# Editing a minibinder against a DUF4440 domain-containing protein

The target is a DUF4440 domain-containing protein from Acidobacteriota.

Target sequence: MAAAEQVIQGILQQIETAWNRYDSVSLAAAFAEDANFIQIFGGQLDGRAAIEAAHRHIFETIYRGSHASFVLRSIRFLRPDVAVVFARAHVKFKEGNEAREIETRPTLIVVKEQDKWQIVAFQNTKISEVPAAAQAAARLAT

Starting binder: MRRPMTPRERRLYRRYERFLRRNAEARDSGDKRALFAAAQKQFSFEELLQIFFLRPEFFGDAAR

Co-folded model of the target and the binder:
């Protein structure tokens, strides 16, 4: 495995470990100071400080006690120091007493500066089921 | 850091501001568990996730 790919895999591991320890500081440290973050409903945060504060709050509230996994799917190097990273994430949590799960496909832009790879952009996509009627129509059209 | 909110985001933000005013005692005492329990009665998970990413300064260091 190339050294850059190994480091980028480590970034996903850092995020997963930080989530599961509810450590918003360690999670945010994976991001550049001026990074942009877009969550699954389109809300945007700008800057590491905002990313840290939002994650601290959700770890104390809606995601308290949650468990996440982040799995690398592929890496595309645009330049030796710029990569697009495609991942899959799975979060198990509770809403009140109800167990819930969300699966997502995050896309990350990572950039190497001064021997350090950091996330400069994180955009998340929620995996949603296609309604049954639309699935049937799509199969008939193909 | 402060990008403009869409009309939908602003309506949700205003609902949450009103919620905070009605629950000012819990907010100001720092009783985060009571405040969140009250919020869960009024807002869905999806709404709370959106709110917490709109203006995180409401929920971070200023919650005292």
């Amino acid at each position: 495995m190339a050294a850059a790919e190994q480091v980028i895999q480590g970034i996903l591991q850092q995020i997963e470990t930080a989530w599961n320890r509810y450590d918003s500081v360690s999670l945010a440290a994976a991001f550049a100071e001026d990074a942009n973050f877009i969550q699954i409903f389109g809300g945007q945060l700008d800057g590491r400080a905002a990313i840290e504060a939002a994650h601290r709050h959700i770890f104390e509230t809606i995601y308290r006690g949650s468990h996440a996994s982040f799995v690398l799917r592929s890496i595309r190097f645009l330049r030796p120091d710029v990569a697009v990273v495609f991942a899959r994430a799975h979060v198990k949590f509770k809403e009140g007493n109800e167990a819930r799960e969300i699966e997502t496909r995050p896309t990350l832009i990572v950039v190497k500066e001064q021997d350090k790879w950091q996330i400069v952009a994180f955009q998340n996509t929620k995996i949603s089921e296609v309604p049954a009627a639309a699935q049937a129509a799509a199969r008939l059209a193909t | 850091m402060r990008r403009p909110m869409t009309p939908r985001e602003r309506r949700l933000y205003r609902r949450y501001e009103r919620f905070l005013r009605r629950n000012a005692e819990a907010r100001d005492s720092g009783d985060k568990r009571a405040l969140f329990a009250a919020a869960q009665k009024q807002f869905s998970f999806e709404e709370l996730l959106q709110i917490f990413f709109l203006r995180p300064e409401f929920f971070g260091d200023a919650a005292r």

Every structure here is modeled, and every statement about binding is a prediction drawn from those models rather than a measurement.

## Step 1: phenylalanine 52 to tryptophan, phenylalanine 59 to leucine

Were the binder to take on phenylalanine 52 to tryptophan and phenylalanine 59 to leucine, the predicted result would be a loss of binding. In the binder's third helix, Phe52 lies against target His57, Ile58, Thr61 and Ile62, and Phe59 also meets His57. Tryptophan may be too bulky here, but the variant cannot be placed reliably enough to tell.

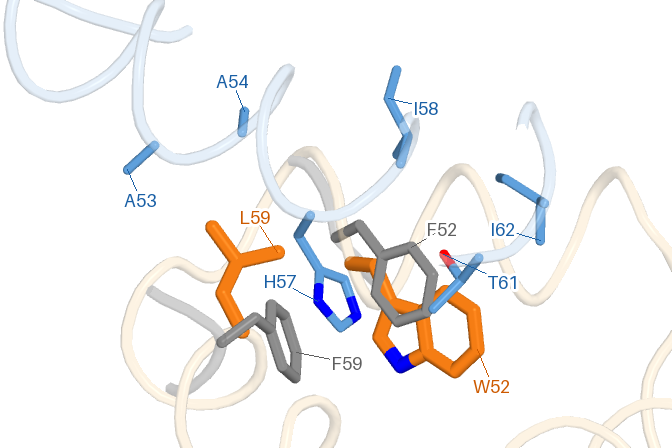
Phenylalanine 52 to tryptophan and phenylalanine 59 to leucine near target His57 and Ile62, with old side chains gray, new ones orange and target residues blue. In every panel, a dashed line is a polar contact in that particular model; the text goes by what most predictions agree on, which may be fewer bonds.

## Step 2: lysine 32 to serine, leucine 48 to threonine

Lysine 32 to serine and leucine 48 to threonine are evaluated together, and the resulting binder is predicted to be far looser than the best design so far. Binder Lys32 originally forms a salt bridge with target Glu60, and Leu48 touches target Ile62. The new contacts are uncertain, but serine lacks the charge and threonine is shorter and more polar than leucine.

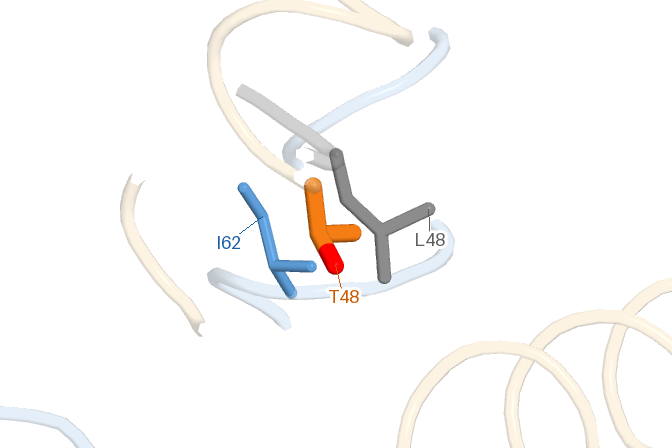
Leucine 48 to threonine beside target Ile62.

## Step 3: phenylalanine 36 to aspartate, glutamate 46 to serine

Changing phenylalanine 36 to aspartate and glutamate 46 to serine produces much looser predicted binding. Phe36, in the binder's second helix, covers target Thr61 and Ile62, while Glu46 touches target Phe41 and pairs with Arg100. No dependable arrangement emerges, perhaps because aspartate brings charge to a largely hydrophobic patch.

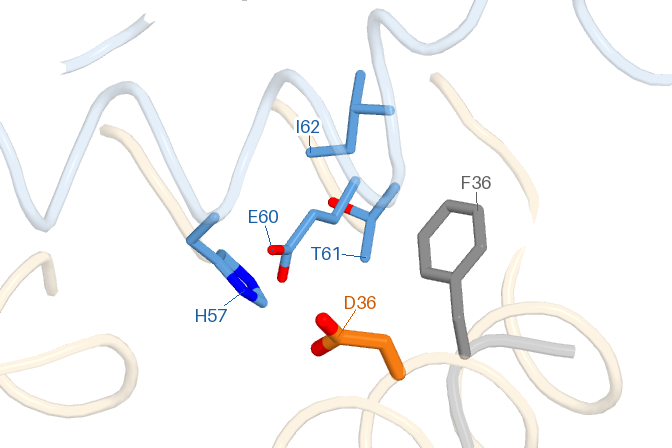
Phenylalanine 36 to aspartate near target Glu60, Thr61 and Ile62.

## Step 4: phenylalanine 45 to histidine, leucine 48 to valine

With phenylalanine 45 to histidine and leucine 48 to valine, the expected result would be a large loss of binding. Binder Phe45 sits among target Ile62, Tyr63, Phe93, Glu95 and Ile102, and Leu48 shares the contact with Ile62. Both edits reduce hydrophobic surface, but the modeled complex is unreliable and neither can be blamed alone.

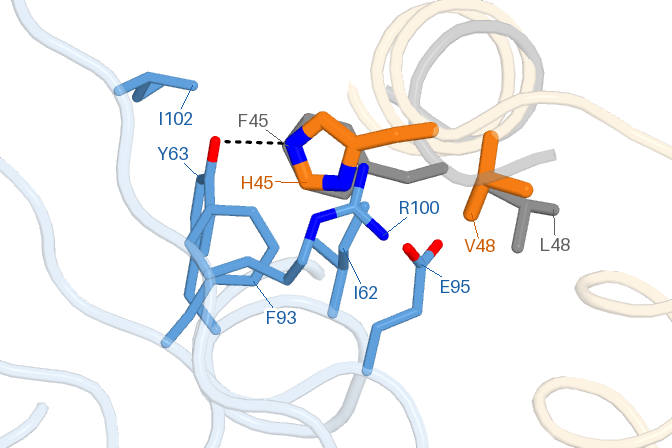
Phenylalanine 45 to histidine and leucine 48 to valine near target Ile62, Tyr63 and Phe93.

## Step 5: lysine 32 to phenylalanine, phenylalanine 52 to methionine

Here lysine 32 to phenylalanine and phenylalanine 52 to methionine are evaluated, and the binder is predicted to hold far more loosely. It gives up the charge that pairs with target Glu60 and the ring lying on target Ile58 and Ile62. Either could matter, and where the replacements sit is unresolved.

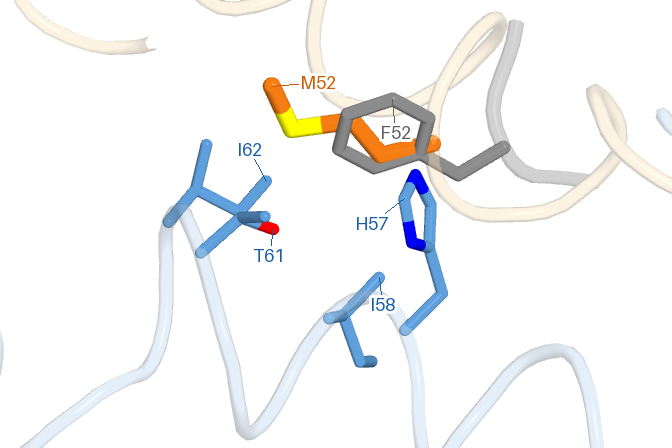
Phenylalanine 52 to methionine near target His57, Ile58, Thr61 and Ile62.

## Step 6: glutamate 46 to aspartate, phenylalanine 52 to leucine

Changing glutamate 46 to aspartate and phenylalanine 52 to leucine produces predicted binding about equivalent to that of the best design so far. The shorter Asp46 keeps target Phe41 but loses the salt bridge to Arg100. Leu52 keeps target Thr61 and Ile62 but leaves His57 and Ile58.

Elsewhere, binder Leu48 comes off target Ile62, and Phe45 loses a backbone hydrogen bond to target Glu95. New packing may compensate: binder Leu49 trades target Ile40 for Tyr63, and binder Leu54 reaches target Gln39 and Gly43. The starting design stays.

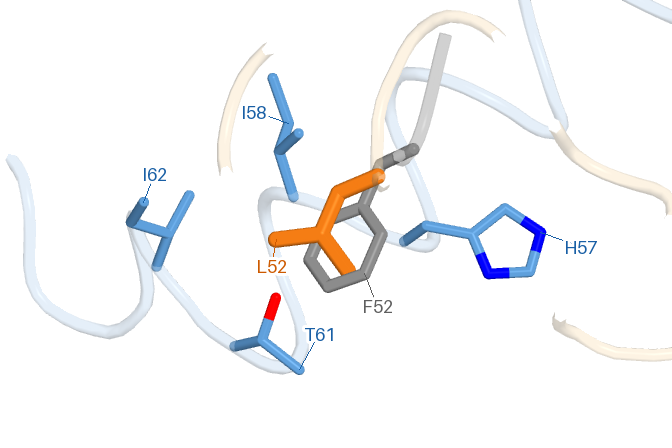
Phenylalanine 52 to leucine near target His57, Ile58, Thr61 and Ile62.

## Step 7: phenylalanine 53 to tyrosine, phenylalanine 59 to methionine

Were the binder to adopt phenylalanine 53 to tyrosine and phenylalanine 59 to methionine, predicted binding would weaken. Tyr53 occupies the same pocket as Phe53, formed by target Phe37, Gln39, Leu45, Ala54, His55 and Ile58, and adds a hydrogen bond to His55. Met59 keeps target His57, while binder Leu48 loses target Ile62. Burying a hydroxyl means stripping away its water, a cost the new bond may not repay.

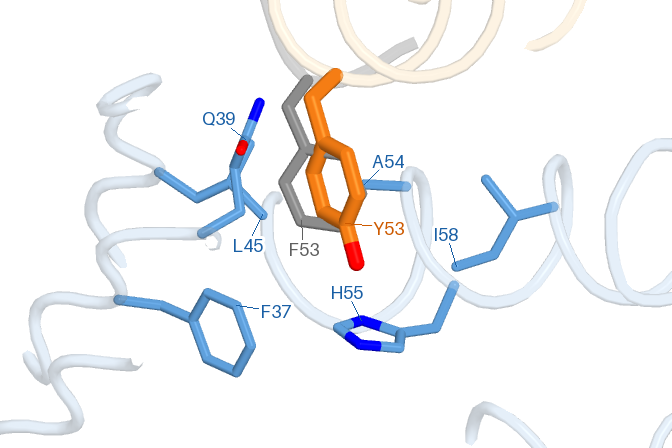
Phenylalanine 53 to tyrosine among target Phe37, Leu45, His55 and Ile58.

## Step 8: phenylalanine 36 to methionine, glutamate 46 to asparagine

The edits under evaluation are phenylalanine 36 to methionine and glutamate 46 to asparagine, and the computed result is a far looser binder. Its placement is uncertain. Flexible methionine may cover target Thr61 and Ile62 less well than a flat ring, and asparagine has no charge to offer target Arg100.

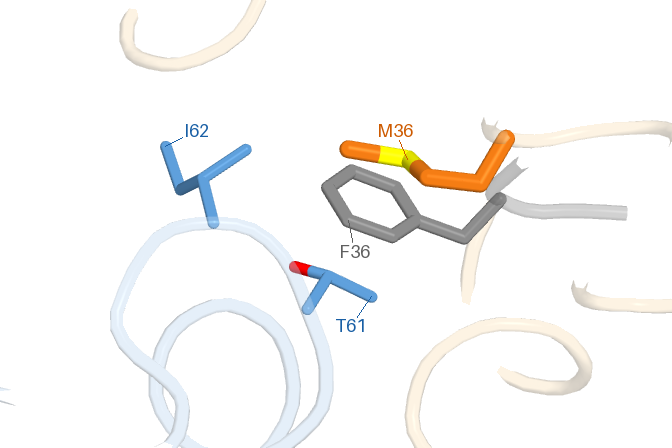
Phenylalanine 36 to methionine beside target Thr61 and Ile62.

## Step 9: methionine 1 to leucine, glutamine 40 to methionine

Changing methionine 1 to leucine and glutamine 40 to methionine produces looser predicted binding. Met1, at the binder's tip, has no lasting contact with the target, and Gln40 in the second helix only grazes target Gly96. The variant has no well-defined placement, and these contacts do not explain the loss.

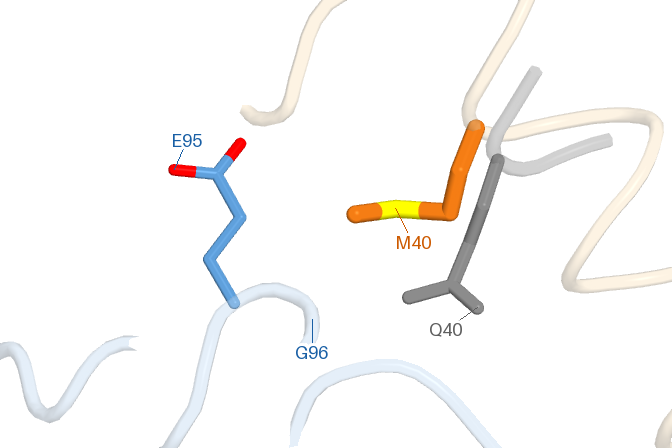
Glutamine 40 to methionine near target Glu95 and Gly96.

## Step 10: leucine 49 to glutamate, phenylalanine 53 to glycine

Taking on leucine 49 to glutamate and phenylalanine 53 to glycine would bring a large predicted loss of binding. Binder Leu49 normally rests against target Ile40, Phe41 and Ile62, a helical turn from the pocket-filling Phe53. The new geometry is unresolved, but a charge among hydrophobic residues and an emptied pocket are both plausible costs.

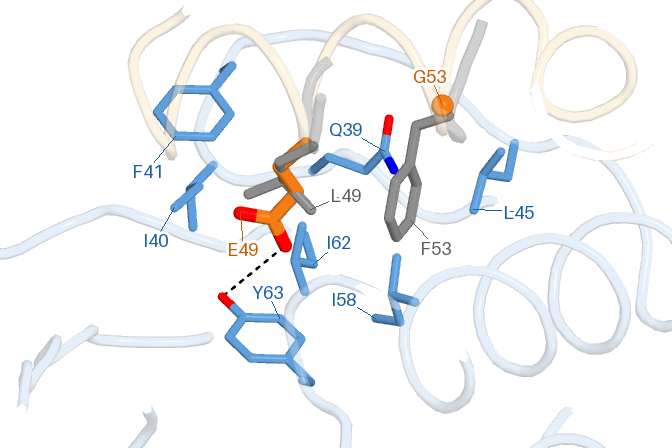
Leucine 49 to glutamate and phenylalanine 53 to glycine near target Ile40, Phe41 and Ile58.

## Step 11: glutamine 50 to arginine, proline 56 to lysine

Glutamine 50 to arginine and proline 56 to lysine are evaluated, and the binder is expected to be far looser. Binder Gln50 originally leans on target Phe41, and Pro56 on target Leu45, Ala50, Ala53 and Ala54. Long, charged side chains probably suit these nonpolar surfaces poorly, though no trustworthy complex confirms it.

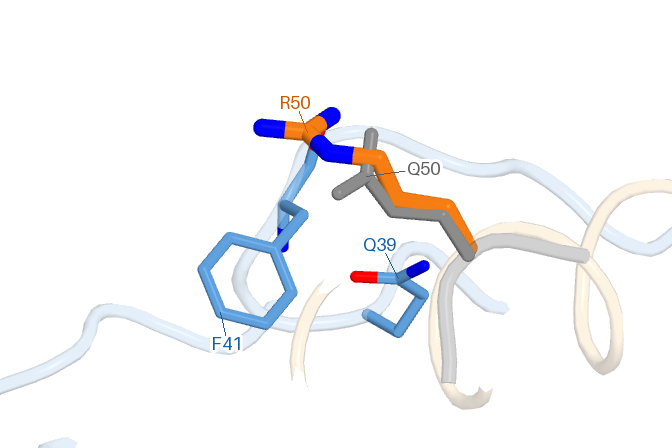
Glutamine 50 to arginine near target Gln39 and Phe41, with the variant overlaid on the earlier design's pose.

## Step 12: phenylalanine 36 to leucine, phenylalanine 53 to glycine

Changing phenylalanine 36 to leucine and phenylalanine 53 to glycine produces much looser modeled binding, with no settled position on the target. Leucine offers target Thr61 and Ile62 less surface than the ring does. Glycine again leaves nothing to fill the pocket at target Phe37, and may also destabilize the binder's helix.

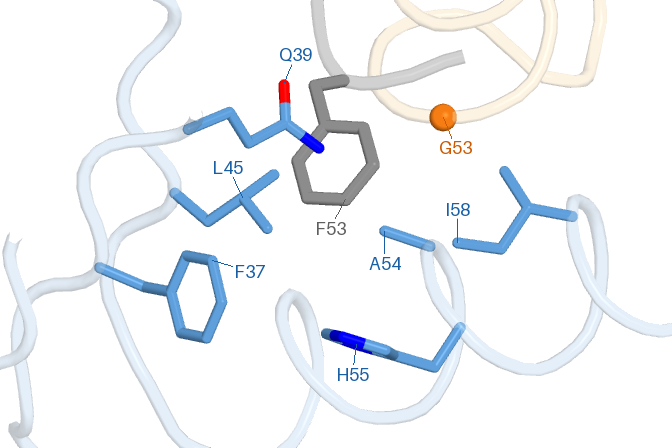
Phenylalanine 53 to glycine among target Phe37, Leu45 and Ile58.

## Step 13: phenylalanine 36 to glutamate, glycine 60 to glutamine

Were the binder to carry phenylalanine 36 to glutamate and glycine 60 to glutamine, predicted binding would fall sharply. Gly60, in a binder loop, merely brushes target Arg56. The new contacts are unclear, but replacing the ring over target Thr61 and Ile62 with an acid seems the likelier cause, echoing step 3.

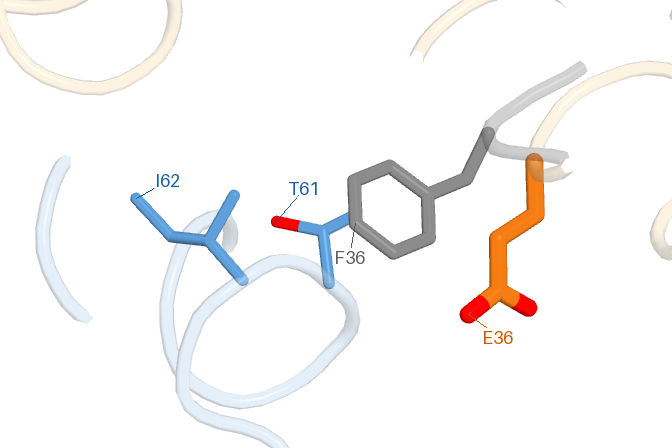
Phenylalanine 36 to glutamate beside target Thr61 and Ile62, overlaid on the earlier design's pose.

## Step 14: methionine 1 to glutamine, phenylalanine 53 to arginine

The pair under evaluation is methionine 1 to glutamine and phenylalanine 53 to arginine, and the prediction is a far looser binder. Met1 has no stable contact to lose, so suspicion falls on Arg53, which would have to bury a charge in the target's mostly nonpolar pocket. The model finds no convincing fit.

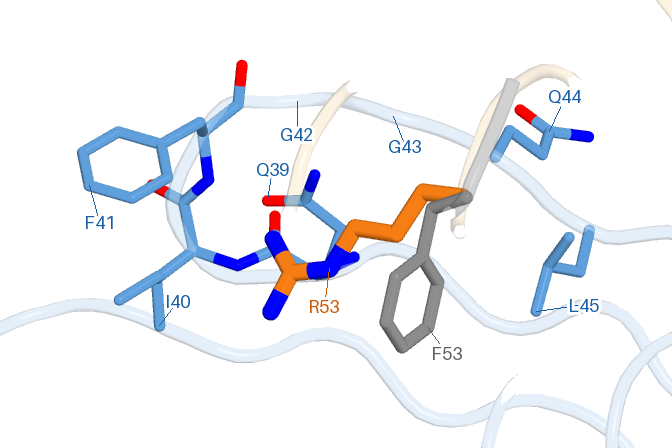
Phenylalanine 53 to arginine near target Gln39, Phe41 and Leu45, overlaid on the earlier design's pose.

## Step 15: phenylalanine 45 to histidine, phenylalanine 52 to tyrosine

Changing phenylalanine 45 to histidine and phenylalanine 52 to tyrosine produces tighter predicted binding than the best design so far. His45 loses target Ile102 but keeps Ile62, Tyr63, Phe93 and Glu95, retains the backbone hydrogen bond to Glu95, and adds a hydrogen bond to Tyr63. Tyr52 holds target Thr61 and Ile62 while leaving His57 and Ile58, and binder Pro56 loses target Ala54.

A ring that both packs and hydrogen-bonds may suit position 45. Yet His45 also appears in the unfavorable step 4, so its partner edit matters and it cannot take sole credit. Both edits carry forward.

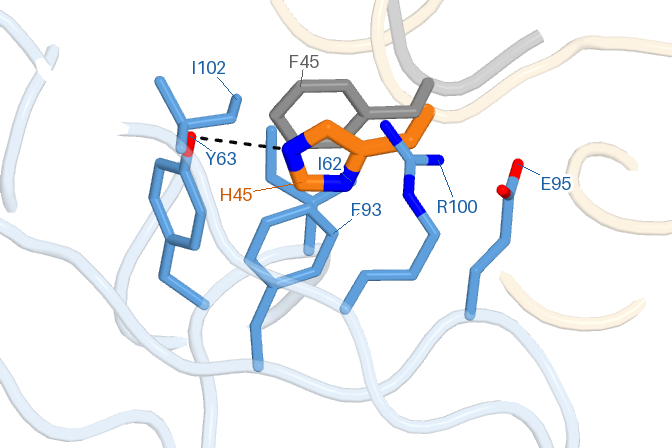
Phenylalanine 45 to histidine among target Ile62, Tyr63, Phe93 and Glu95.

## Step 16: histidine 45 to arginine, phenylalanine 53 to tyrosine

Were this new binder to take on histidine 45 to arginine and phenylalanine 53 to tyrosine, the predicted loss of binding would be large. Arg45 still hydrogen-bonds to target Tyr63 but loses both the packing and the backbone bond with Glu95. Tyr53 again bonds to target His55. Binder Leu48 and Leu49 lose target Ile62 and Ile40 respectively, while Lys32 gains packing against target Glu60. As in step 7, an added hydrogen bond apparently fails to cover the costs.

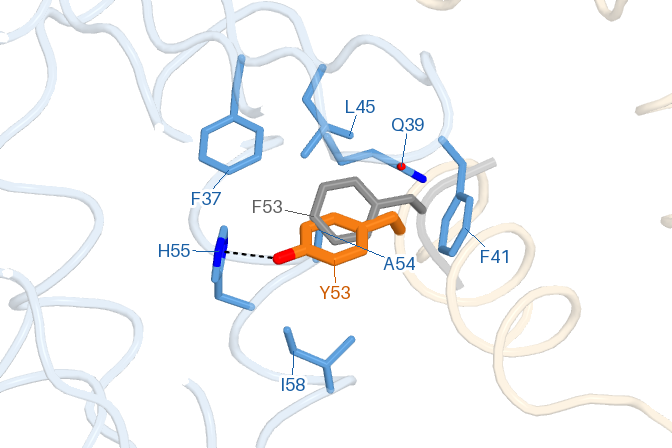
Phenylalanine 53 to tyrosine among target Phe37, Gln39, His55 and Ile58.

## Step 17: arginine 33 to glycine, proline 56 to glutamine

Arginine 33 to glycine and proline 56 to glutamine are evaluated, and the resulting binder is predicted to be tighter than the best design so far. Binder Arg33 sits near target Arg64, so glycine, which makes no lasting contact, may relieve charge repulsion. Where Pro56 skims target His57, Gln56 settles against target Leu45, Ala50 and Ala54.

Nearby, binder Glu57 gains a hydrogen bond to the backbone of target Gln44, Tyr52 trades target Thr61 for His57 and Ile58, and binder Phe59 leaves target His57. Either edit could drive the gain, and both are kept.

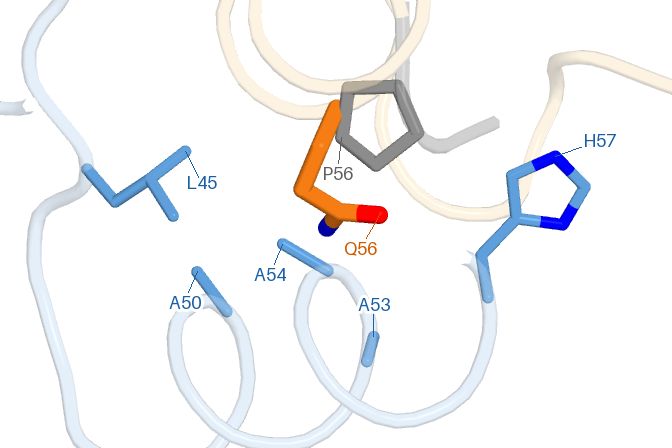
Proline 56 to glutamine near target Leu45, Ala50, Ala54 and His57.

## Step 18: arginine 55 to asparagine, glutamine 56 to valine

Changing arginine 55 to asparagine and glutamine 56 to valine produces tighter predicted binding than the best design so far. Arg55 only brushes target His57, and Asn55 has no regular partner. Val56 keeps target Leu45, Ala50 and Ala54 and adds Ala53, suggesting that a compact hydrophobic side chain matches this alanine-rich surface. Binder Tyr52 regains target Thr61, and binder Asp61 now touches target Ala53 and forms a salt bridge with Arg56. Both edits are kept, with their separate contributions unknown.

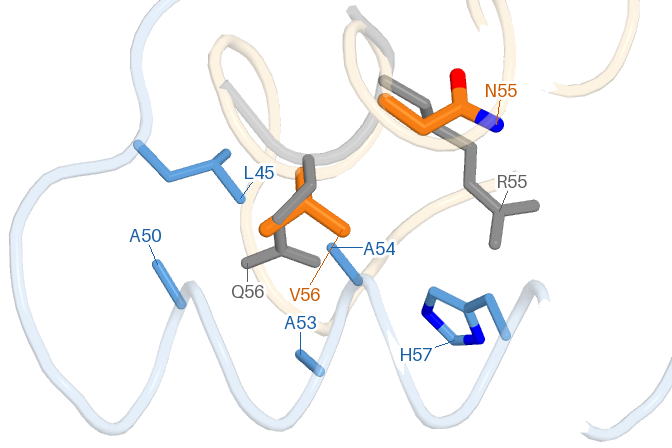
Glutamine 56 to valine and arginine 55 to asparagine near target Leu45, Ala53, Ala54 and His57.

## The resulting design

The best design overall comes from step 18. It differs from the start at Gly33, His45, Tyr52, Asn55 and Val56, and is predicted to bind far better, with a confidently modeled interface.

Final binder: MRRPMTPRERRLYRRYERFLRRNAEARDSGDKGALFAAAQKQFSHEELLQIYFLNVEFFGDAAR

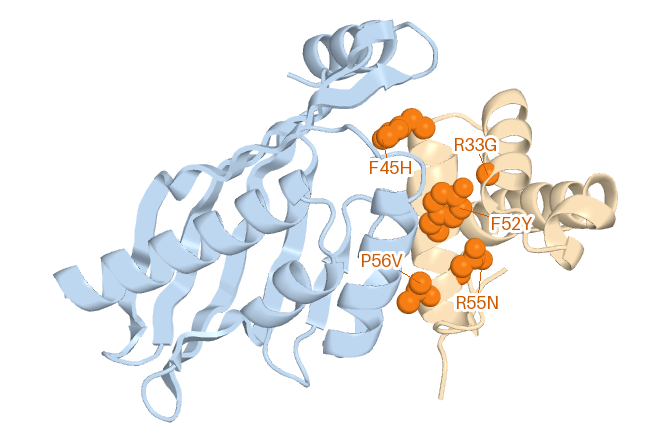
The whole final complex, with the target pale blue, the binder pale orange and side chains that differ from the start as orange spheres.

## What this target wants from a binder

The predictions favor a mostly hydrophobic face on the binder's third helix, supported by Phe36 from the second. Binder Phe53 fills the pocket around target Phe37, Leu45 and Ile58, while binder Phe36, Leu48, Leu49 and Tyr52 surround target Ile62. Position 52 does best with tyrosine alongside His45, and tolerates leucine in one pairing. At either end of this face, the models favor histidine at 45, bonding to target Tyr63 and Glu95, and a compact valine at 56 against the target's alanines.

Polar binder residues line the rim. Glu46 and Gln50 rest on target Phe41, with Glu46 also pairing with target Arg100 and Lys126. Glu57 bonds to the backbone of target Gln44, and Asp61 pairs with target Arg56.

Because every edit comes with a partner, advice on single positions remains an inference. The predictions disfavor charge at binder positions 36, 49, 53 and 56, arginine at 45 or 50, and smaller side chains at 36 or 48. They also favor keeping positive charge away from target Arg64, and leaving binder Phe53 with its ring intact and no added hydroxyl.